The target was a transcriptional antiterminator from Brochothrix, or possibly a single domain of it. The site was mostly helical, with adjoining loops, and brought together three separate stretches of the chain.

The target sequence was: MILPIDAQMIIDESEDRERTAEVVAHTLALMSVQAIVPTEIQVVVLTNHLNEMVKRARLSEKMMTIDPSMFSDVSSESLALATEVVQMIGNLPEDELYLLSIHFETAKYN

The binder, an antibody Fv, began as: VH: QVQLVQSGAEVKKPGASVKVSCKAFGYTFTKYFLHWVRQAPGQGLEWVGWILPGAGITNYAQKFQGRVTMTRDTSISTAYMELSRLRSDDTAVYYCARQRISRGEFDIWGQGTMVTVSS VL: DIQMTQSPSSVSASVGDRVTIACRASESIGKRLNWYQQRPGKAPQLLIYAASTLQSGVPSRFSGSGSGTDFTLTINSLQPEDFATYYCQQLVVFFATFGGGTKLEIK

Predicted structure:
């Protein structure tokens, strides 16, 4: 799969280049299995978010607590996909899944 | 009854900072994105960024990184946007606007706050 | 980033005219396009979302169409209160972009 140029630039300039590339490829594969087809710009925005998550995991930075009820309208499929990605990255609070899930939910309705 | 009410006009000198407030009425403040959008005189709309008030999480347009800070006080349902190191081209009306988390339109807008930056 | 191009930048028309305003996205955005009306001195107001769905309370003389990259806003039988500036807007997850606006003036 060929990434959009701007997504590849985010990976190439990352302090965590190899890990971000691995996480991005895995996330796109999970989306493909679920028949979620992101547009090119959605891939760029997702790549940036994943790169920041990888960085937070490396630095052991804590994310602010999120109230799950704020995301009650997000589908269980999008939440489950986000949960799997957060677990793959590791060393992140589970709350990271909620904003990540919006990428998948938005792309489902392309 | 659902509305966003913003603070009054500000006049500032170059190099100063300004902090604009946006108070929410008639809805659950913590369950929607709140965006800031500005409009220079005679110009179009320019997106500044958003805050998710329930968590305090923010996202800024690249142009404003390092100069803008968005905050909130959930106890009074109020969001704030602070812009530092003001220049004359920051003169604009600043709007807050609400977005439902899984949708993309801004359905409720504040009345706007005029910020004038002049020497 | 997605760039939104509106045309024309201004248009002069008379009450009763039919007016069409175009918006083009630099990449496909599906039907994720919104239209706002801004009267002089007022905040923008949502007119249309999801390319063609009228917001509650919007008169039926407004309609939107398009998908992908090309979108239009149509006003049938222009009324005096319709003289305003119109903006298109998209939101790709977390990042919004507005068109440059189309000013509709009385002829």
């Amino acid at each position: 799969m060929i990434l959009p140029i701007d997504a590849q630039m985010i990976i190439d300039e990352s302090e965590d280049r190899e890990r971000t590339a691995e996480v991005v490829a895995h996330t796109l594969a999970l989306m493909s299995v679920q028949a979620i087809v992101p547009t090119e710009i959605q891939v760029v925005v997702l790549t940036n978010h994943l790169n920041e998550m990888v960085k937070r995991a490396r630095l052991s930075e804590k994310m602010m607590t999120i109230d799950p009820s704020m995301f009650s309208d997000v589908s269980s499929e999008s939440l489950a996909l986000a949960t799997e990605v957060v677990q793959m990255i590791g060393n992140l609070p589970e709350d990271e899944l909620y904003l990540l899930s919006i990428h998948f939910e938005t792309a489902k309705y392309n | 009854q659902v509305q966003l009410v913003q603070s009054g006009a500000e006049v500032k000198k170059p190099g100063a900072s300004v902090k604009v407030s946006c108070k929410a009425f008639g809805y659950t403040f913590t369950k929607y994105f709140l965006h800031w959008v500005r409009q220079a005189p005679g110009q179009g709309l320019e997106w500044v960024g958003w805050i998710l008030p329930g968590a305090g999480i923010t996202n800024y347009a690249q142009k404003f990184q390092g100069r803008v800070t968005m905050t909130r006080d959930t106890s009074i349902s109020t969001a704030y946007m602070e812009l530092s190191r003001l220049r004359s081209d920051d003169t604009a009306v600043y709007y807050c606007a609400r977005q439902r988390i899984s949708r993309g339109e801004f359905d409720i807008w504040g009345q706007g706050t005029m910020v004038t930056v002049s020497s | 980033d997605i760039q939104m191009t509106q045309s024309p930048s201004s248009v002069s028309a008379s009450v009763g005219d039919r007016v069409t305003i175009a918006c083009r996205a630099s990449e496909s955005i599906g039907k994720r396009l919104n239209w706002y009306q801004q009267r002089p001195g007022k905040a923008p107001q949502l007119l249309i979302y999801a390319a063609s769905t009228l917001q509650s309370g919007v008169p039926s003389r407004f309609s939107g169409s398009g998908s992908g990259t090309d979108f239009t806003l149509t006003i049938n039988s222009l009324q005096p209160e319709d003289f305003a500036t119109y903006y298109c807007q998209q939101l790709v997850v977390f990042f919004a972009t507005f068109g440059g606006g189309t000013k509709l003036e009385i002829k």

Numbering ran sequentially along the target, VH and VL, rather than following an antibody scheme. Nothing was measured in a laboratory: the structures were computed, and each effect was judged from a model's assessment of the interface. Every round made one swap in the baseline, the best design up to that point.

The first round changed VL phenylalanine 95 to tyrosine, in CDR-L3, and was predicted to leave binding about the same. Both rings rested against the target's Val45. Tyrosine's extra hydroxyl apparently found nothing useful to do, and the starting design remained the baseline.

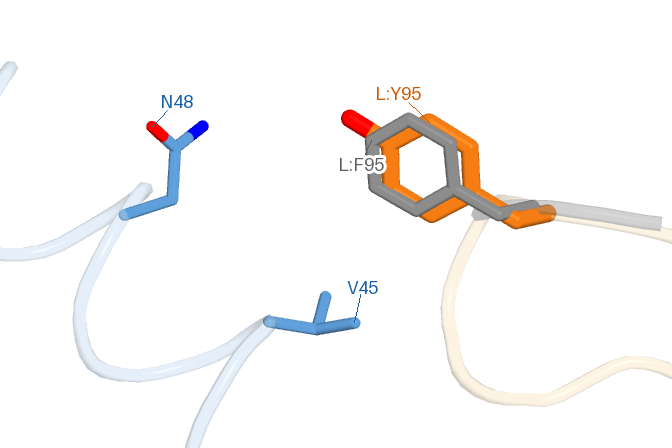
VL phenylalanine 95 to tyrosine, with the old side chain in gray, the new one in orange, and target Val45 and Asn48 in blue. Dashes in these pictures mark polar contacts in a single prediction; only those that persist from model to model count as bonds in the text.

Round two took VH lysine 31 to glutamine, in CDR-H1, with little effect on predicted binding. Lysine had made a hydrogen bond to target Ser69. Glutamine bonded to that residue's backbone and leaned on target Met70, while VL Phe95 lost touch with target Val45. The gains and losses may have cancelled, and lysine stayed.

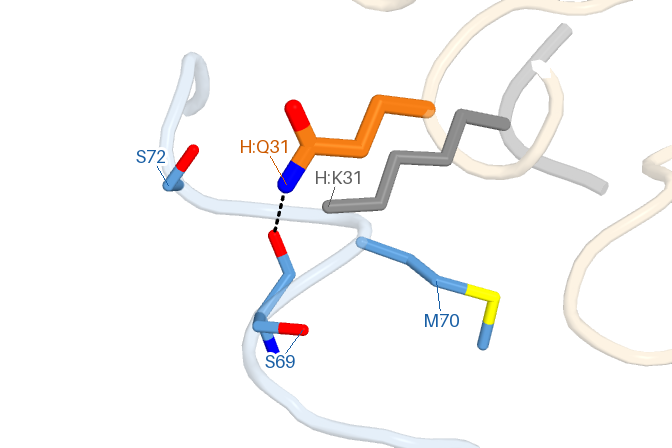
VH lysine 31 to glutamine, beside target Ser69, Met70 and Ser72.

In round three, swapping VL valine 92 to isoleucine in CDR-L3 was predicted to make no real difference to binding. The longer side chain kept valine's contact with target Gln42 and also reached Ile41. Elsewhere, however, VH Lys31 lost its hydrogen bond to target Ser69, and VL Val93 left target Thr106. The swap was set aside.

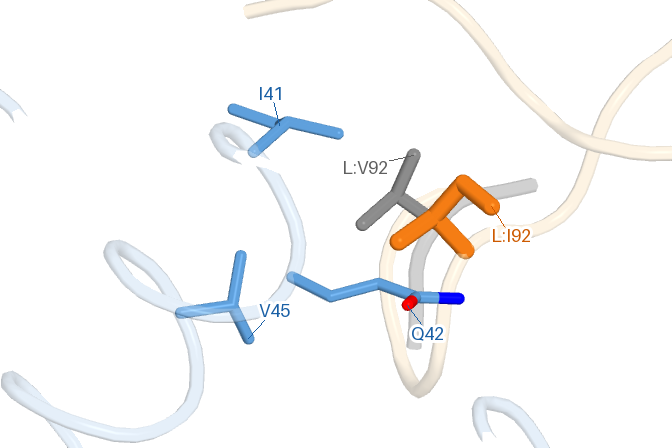
VL valine 92 to isoleucine, with target Ile41, Gln42 and Val45.

Round four changed VL phenylalanine 94 to arginine, in the same loop, and was predicted to impair binding severely. Phenylalanine had lain against Leu99, Ile102 and His103 on a target helix. With arginine, the antibody could not be placed reliably, so there were no new contacts to trust. A flexible, charged side chain probably suited this largely nonpolar patch poorly.

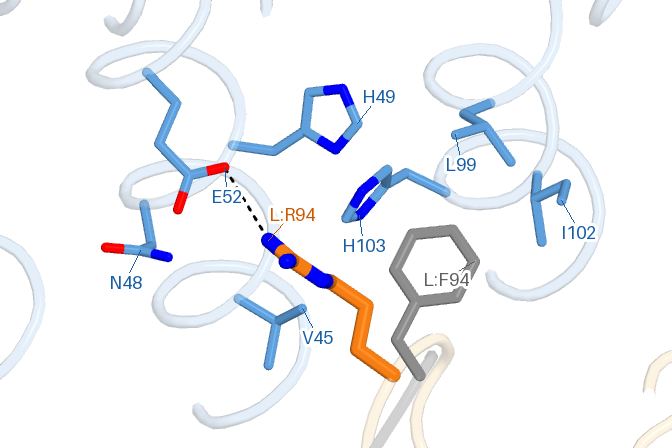
VL phenylalanine 94 to arginine, among target residues including Leu99, Ile102 and His103.

Next door, round five swapped VL valine 93 to leucine, which was also predicted to impair binding greatly. Valine had nestled against target Ile102, His103 and Thr106, whereas the leucine variant gave no dependable complex. Both residues are hydrophobic, so the likelier problem was leucine's greater reach and different branching. The starting design still stood.

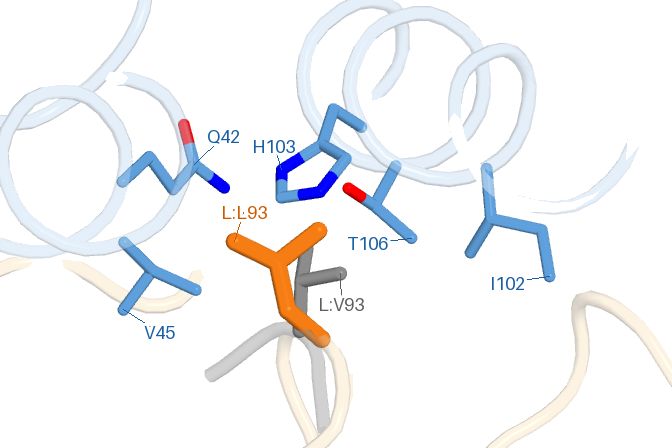
VL valine 93 to leucine, near target Gln42, Val45, Ile102, His103 and Thr106.

Round six tried VL valine 93 to proline, and this was predicted to improve binding. Proline touched the same target residues, Ile102, His103 and Thr106. Around it, VH Ser102 gained contact with target Val74, while VH Phe33 left target Ile102 and VL Phe95 left target Val45. Those trades did not clearly explain the gain. Proline is compact and restricts the backbone, so it may have held CDR-L3 in a suitable shape without crowding the helix. This design became the baseline.

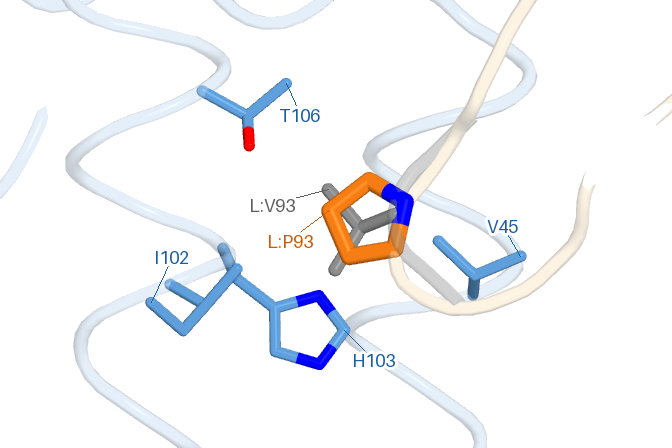
VL valine 93 to proline, with target Val45, Ile102, His103 and Thr106.

In round seven, VH lysine 31 to valine was predicted to impair binding sharply. In the new baseline, lysine lay against target Met70, but with valine no convincing arrangement emerged, and the swap was dropped. Since glutamine had been tolerated earlier, the position may have needed a long, flexible side chain with a polar tip more than it needed a charge.

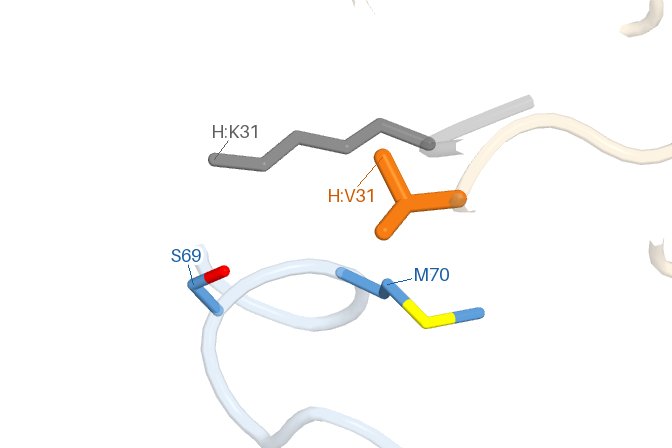
VH lysine 31 to valine, laid onto the earlier design's pose, beside target Ser69 and Met70.

Round eight moved to CDR-H3, where VH serine 102 to tyrosine was predicted to impair binding by a wide margin. Serine had hydrogen-bonded to target Asp73 and fitted against both Asp73 and Val74. Tyrosine still touched Asp73 and reached target Glu105, but gave up the hydrogen bond and Val74. Although VL Phe95 regained target Val45, the bulky ring seemed unable to put its hydroxyl where serine's had been. Serine was retained.

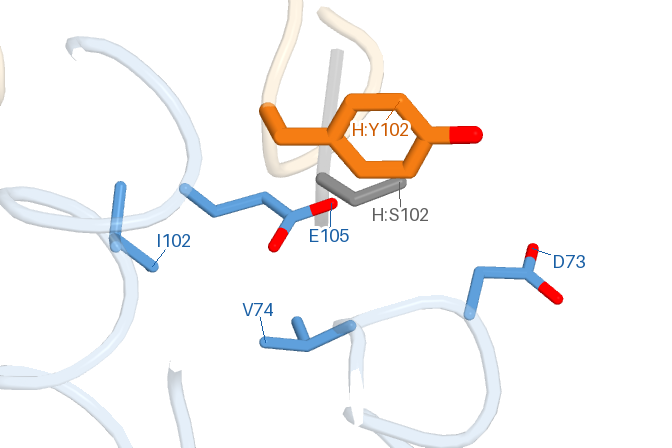
VH serine 102 to tyrosine, with target Asp73, Val74, Ile102 and Glu105.

Round nine changed VH arginine 100 to tyrosine, also in CDR-H3, and was predicted to impair binding. The baseline's arginine formed a salt bridge with target Asp73. Tyrosine rested on that aspartate and hydrogen-bonded to it, while VH Ser102 slipped off target Val74. A neutral hydrogen bond was apparently a poor substitute for paired charges, and arginine stayed.

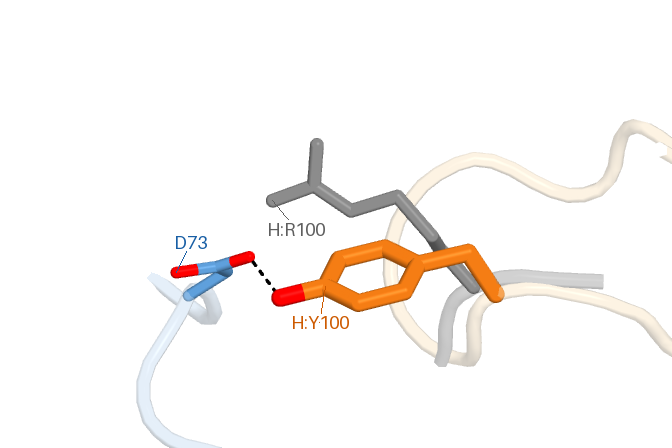
VH arginine 100 to tyrosine, next to target Asp73.

Round ten revisited VL valine 92 to isoleucine, now alongside VL Pro93, and predicted binding again held roughly steady. This time both side chains met target Ile41 and Val45, and VH Phe33 recovered its contact with target Ile102. There seemed to be room for the extra carbon but no reward for it, so the baseline kept valine.

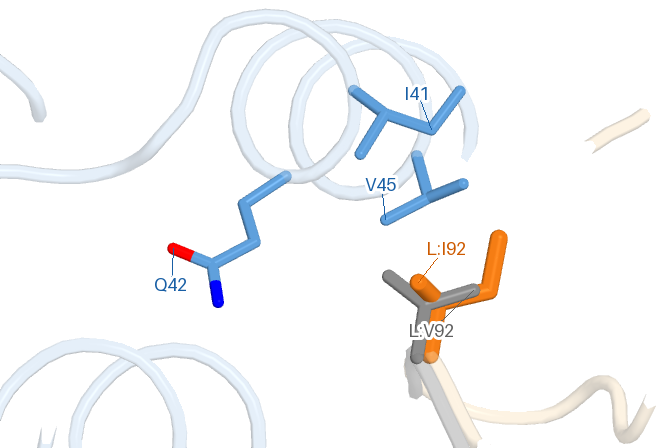
VL valine 92 to isoleucine, shown against target Ile41, Gln42 and Val45.

In round eleven, the swap of VL phenylalanine 94 to methionine was predicted to impair binding. Methionine held on to target Leu99 but lost Ile102 and His103. Target Ile102 also lost its contact with VL Pro93, though it picked up VH Phe33. Together with the arginine result, this suggested that hydrophobicity was only part of the requirement, and that the broad, flat ring mattered too. Phenylalanine remained.

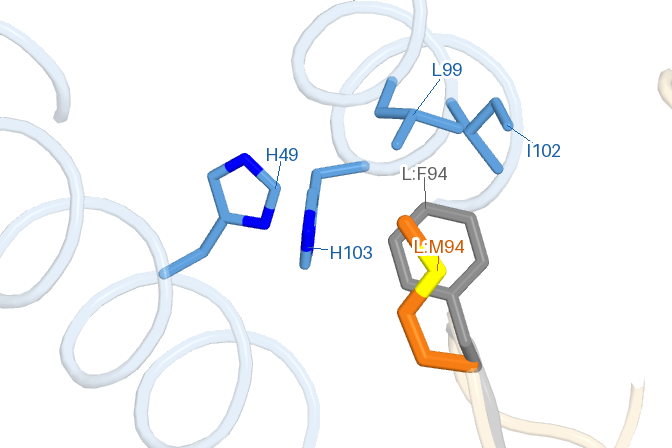
VL phenylalanine 94 to methionine, with target His49, Leu99, Ile102 and His103.

Round twelve turned to CDR-L1, where VL arginine 32 to methionine left predicted binding essentially unchanged. Each side chain lay against target Thr106. Arginine's charge therefore seemed to contribute little here, unlike at VH position 100. The swap was not carried forward.

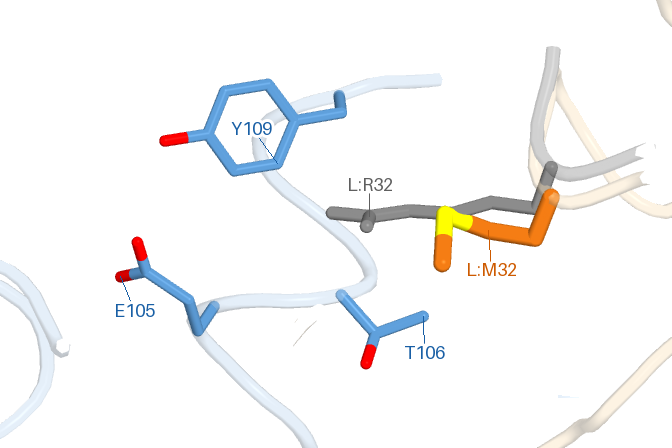
VL arginine 32 to methionine, near target Glu105, Thr106 and Tyr109.

Round thirteen took VH arginine 100 to isoleucine and was predicted to impair binding. The salt bridge to target Asp73 disappeared, and isoleucine found no lasting partner. VL Arg32 gained target Tyr109 and VL Phe95 gained target Val45, evidently without making up the loss. Both uncharged replacements thus pointed to the value of the salt bridge, which the baseline kept.

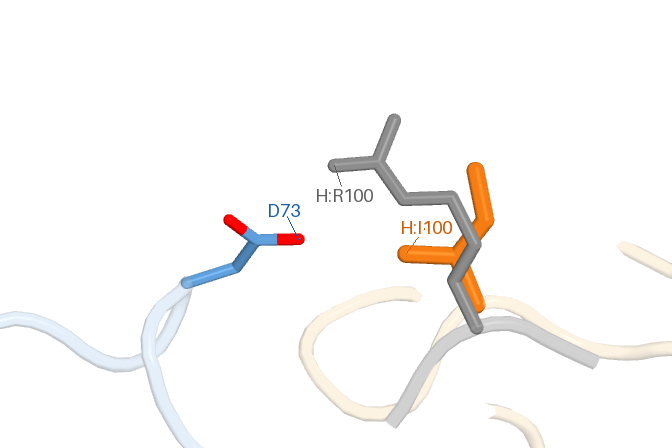
VH arginine 100 to isoleucine, beside target Asp73.

In round fourteen, VL proline 93 to asparagine was predicted to impair binding heavily. Proline had fitted against target Ile102, His103 and Thr106, while the asparagine variant could not be positioned with any certainty. With valine workable and leucine harmful, the position appeared to need a residue that was both compact and nonpolar. Proline stayed.

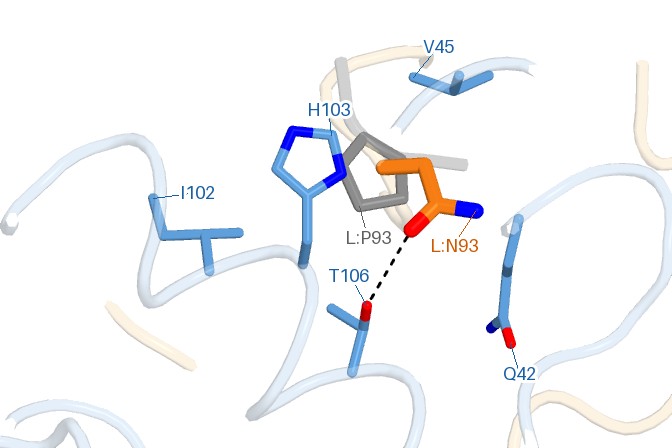
VL proline 93 to asparagine, among target Gln42, Val45, Ile102, His103 and Thr106.

Round fifteen changed VL glycine 30 to alanine, in CDR-L1, and was predicted to improve binding. Glycine had only grazed target Thr39 and Asn110, whereas alanine settled against Asn110. VL Glu27 also came to rest on target Ile41, although VH Ser102 lost target Val74. The added methyl group may have filled a small gap, steadied the loop, or both. Alanine joined VL Pro93 in the baseline.

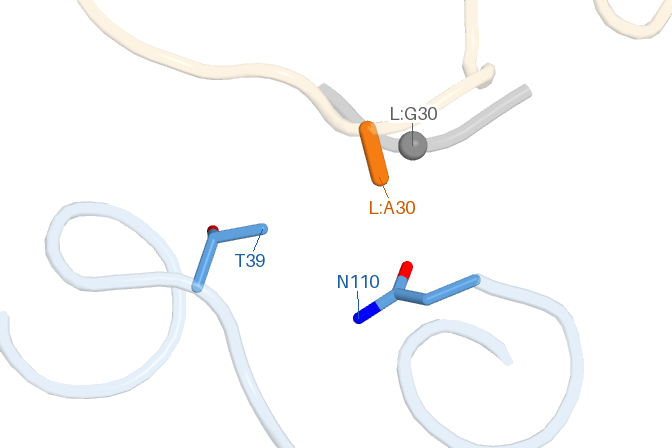
VL glycine 30 to alanine, with target Thr39 and Asn110.

In round sixteen, VL arginine 32 to histidine was predicted to improve binding further. Arginine had simply leaned on target Thr106. Histidine kept that contact, lay against target Tyr109, and hydrogen-bonded to the Thr106 backbone and to target Asn110. VH Ser102 also regained target Val74. A compact ring carrying polar nitrogens could pack and bond at once, which plausibly explained why it helped where methionine had not. The baseline took up the histidine.

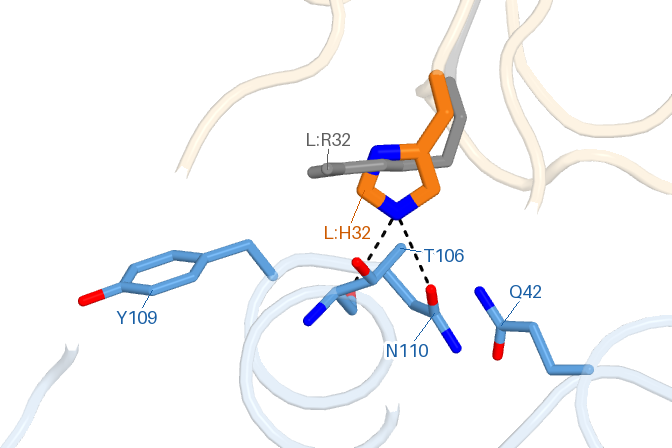
VL arginine 32 to histidine, with target Gln42, Thr106, Tyr109 and Asn110.

Round seventeen swapped VL histidine 32 to asparagine, which was predicted to impair binding. Asparagine preserved the hydrogen bond to target Asn110, but lost the backbone bond to Thr106 and the packing against Thr106 and Tyr109. Elsewhere, VL Val92 gained target Gln42 and VH Lys31 left target Met70. Bonding to Asn110 alone was apparently not enough, and histidine was kept.

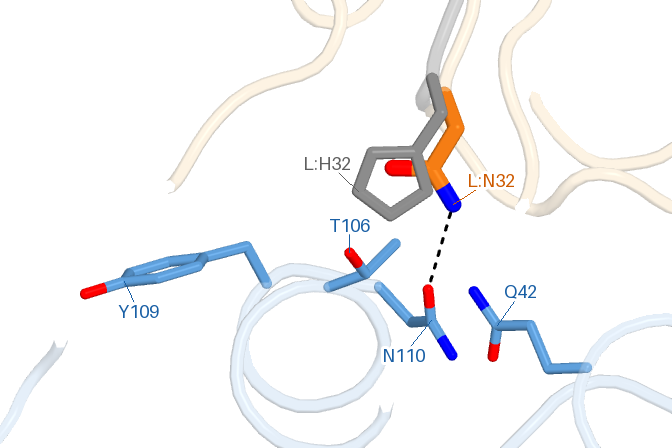
VL histidine 32 to asparagine, near target Gln42, Thr106, Tyr109 and Asn110.

Round eighteen changed VH phenylalanine 33 to proline, in CDR-H1, and was predicted to leave binding much as it was. Phenylalanine had covered target Leu99 and Ile102, whereas proline touched Met70. VH Leu52 picked up target Leu99, VH Ile101 reached target Met70, and VL Val92 met target Gln42. In exchange, VH Lys31, Ile57 and Ser102 lost target Met70, Met64 and Val74, respectively. The rearrangement seemed to balance out, and the baseline was unchanged.

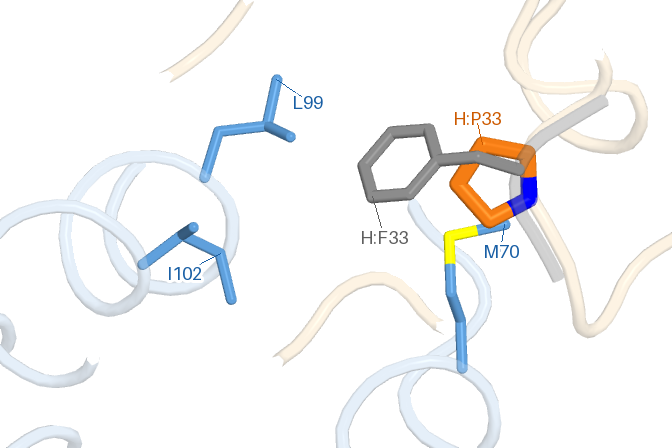
VH phenylalanine 33 to proline, with target Met70, Leu99 and Ile102.

The best design overall came from round sixteen and was predicted to bind far better than the start. It carried three swaps, all in VL: glycine 30 to alanine, arginine 32 to histidine, and valine 93 to proline. Its interface was modelled with confidence, though real binding remained untested.

Its sequence was: VH: QVQLVQSGAEVKKPGASVKVSCKAFGYTFTKYFLHWVRQAPGQGLEWVGWILPGAGITNYAQKFQGRVTMTRDTSISTAYMELSRLRSDDTAVYYCARQRISRGEFDIWGQGTMVTVSS VL: DIQMTQSPSSVSASVGDRVTIACRASESIAKHLNWYQQRPGKAPQLLIYAASTLQSGVPSRFSGSGSGTDFTLTINSLQPEDFATYYCQQLVPFFATFGGGTKLEIK

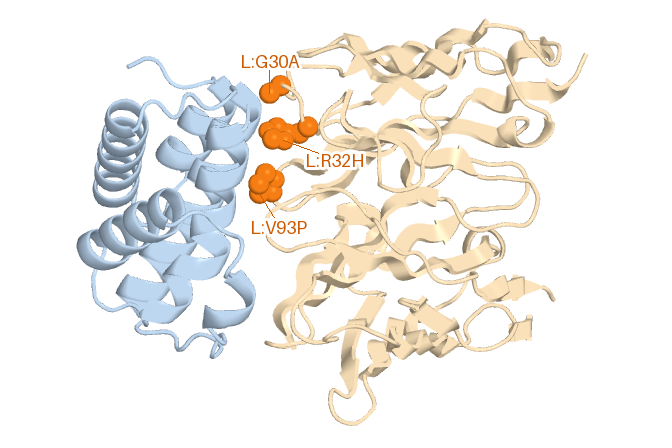
The whole final complex, with the target in pale blue, the binder in pale orange, and the side chains that differ from the start as orange spheres.

So what did this target want from a binder? Along the target helix bearing Leu99, Ile102, His103 and Thr106, the predictions favored a close nonpolar fit, with a compact proline at VL 93 and an aromatic ring at VL 94. Toward target Tyr109 and Asn110, they favored a small alanine at VL 30 and a histidine at VL 32 that could both pack and form hydrogen bonds. At target Asp73, they preferred a positive charge at VH 100 and a small hydrogen-bonding serine at VH 102. Beside target Ser69 and Met70, a long side chain with a polar end suited VH 31.

The predictions argued against a longer or polar residue at VL 93, removing the ring at VL 94 or VL 32, neutralizing VH 100, a bulky ring at VH 102, and a short, branched residue at VH 31. VL 92, VL 95 and VH 33 tolerated the swaps tried there, but with no gain in predicted binding.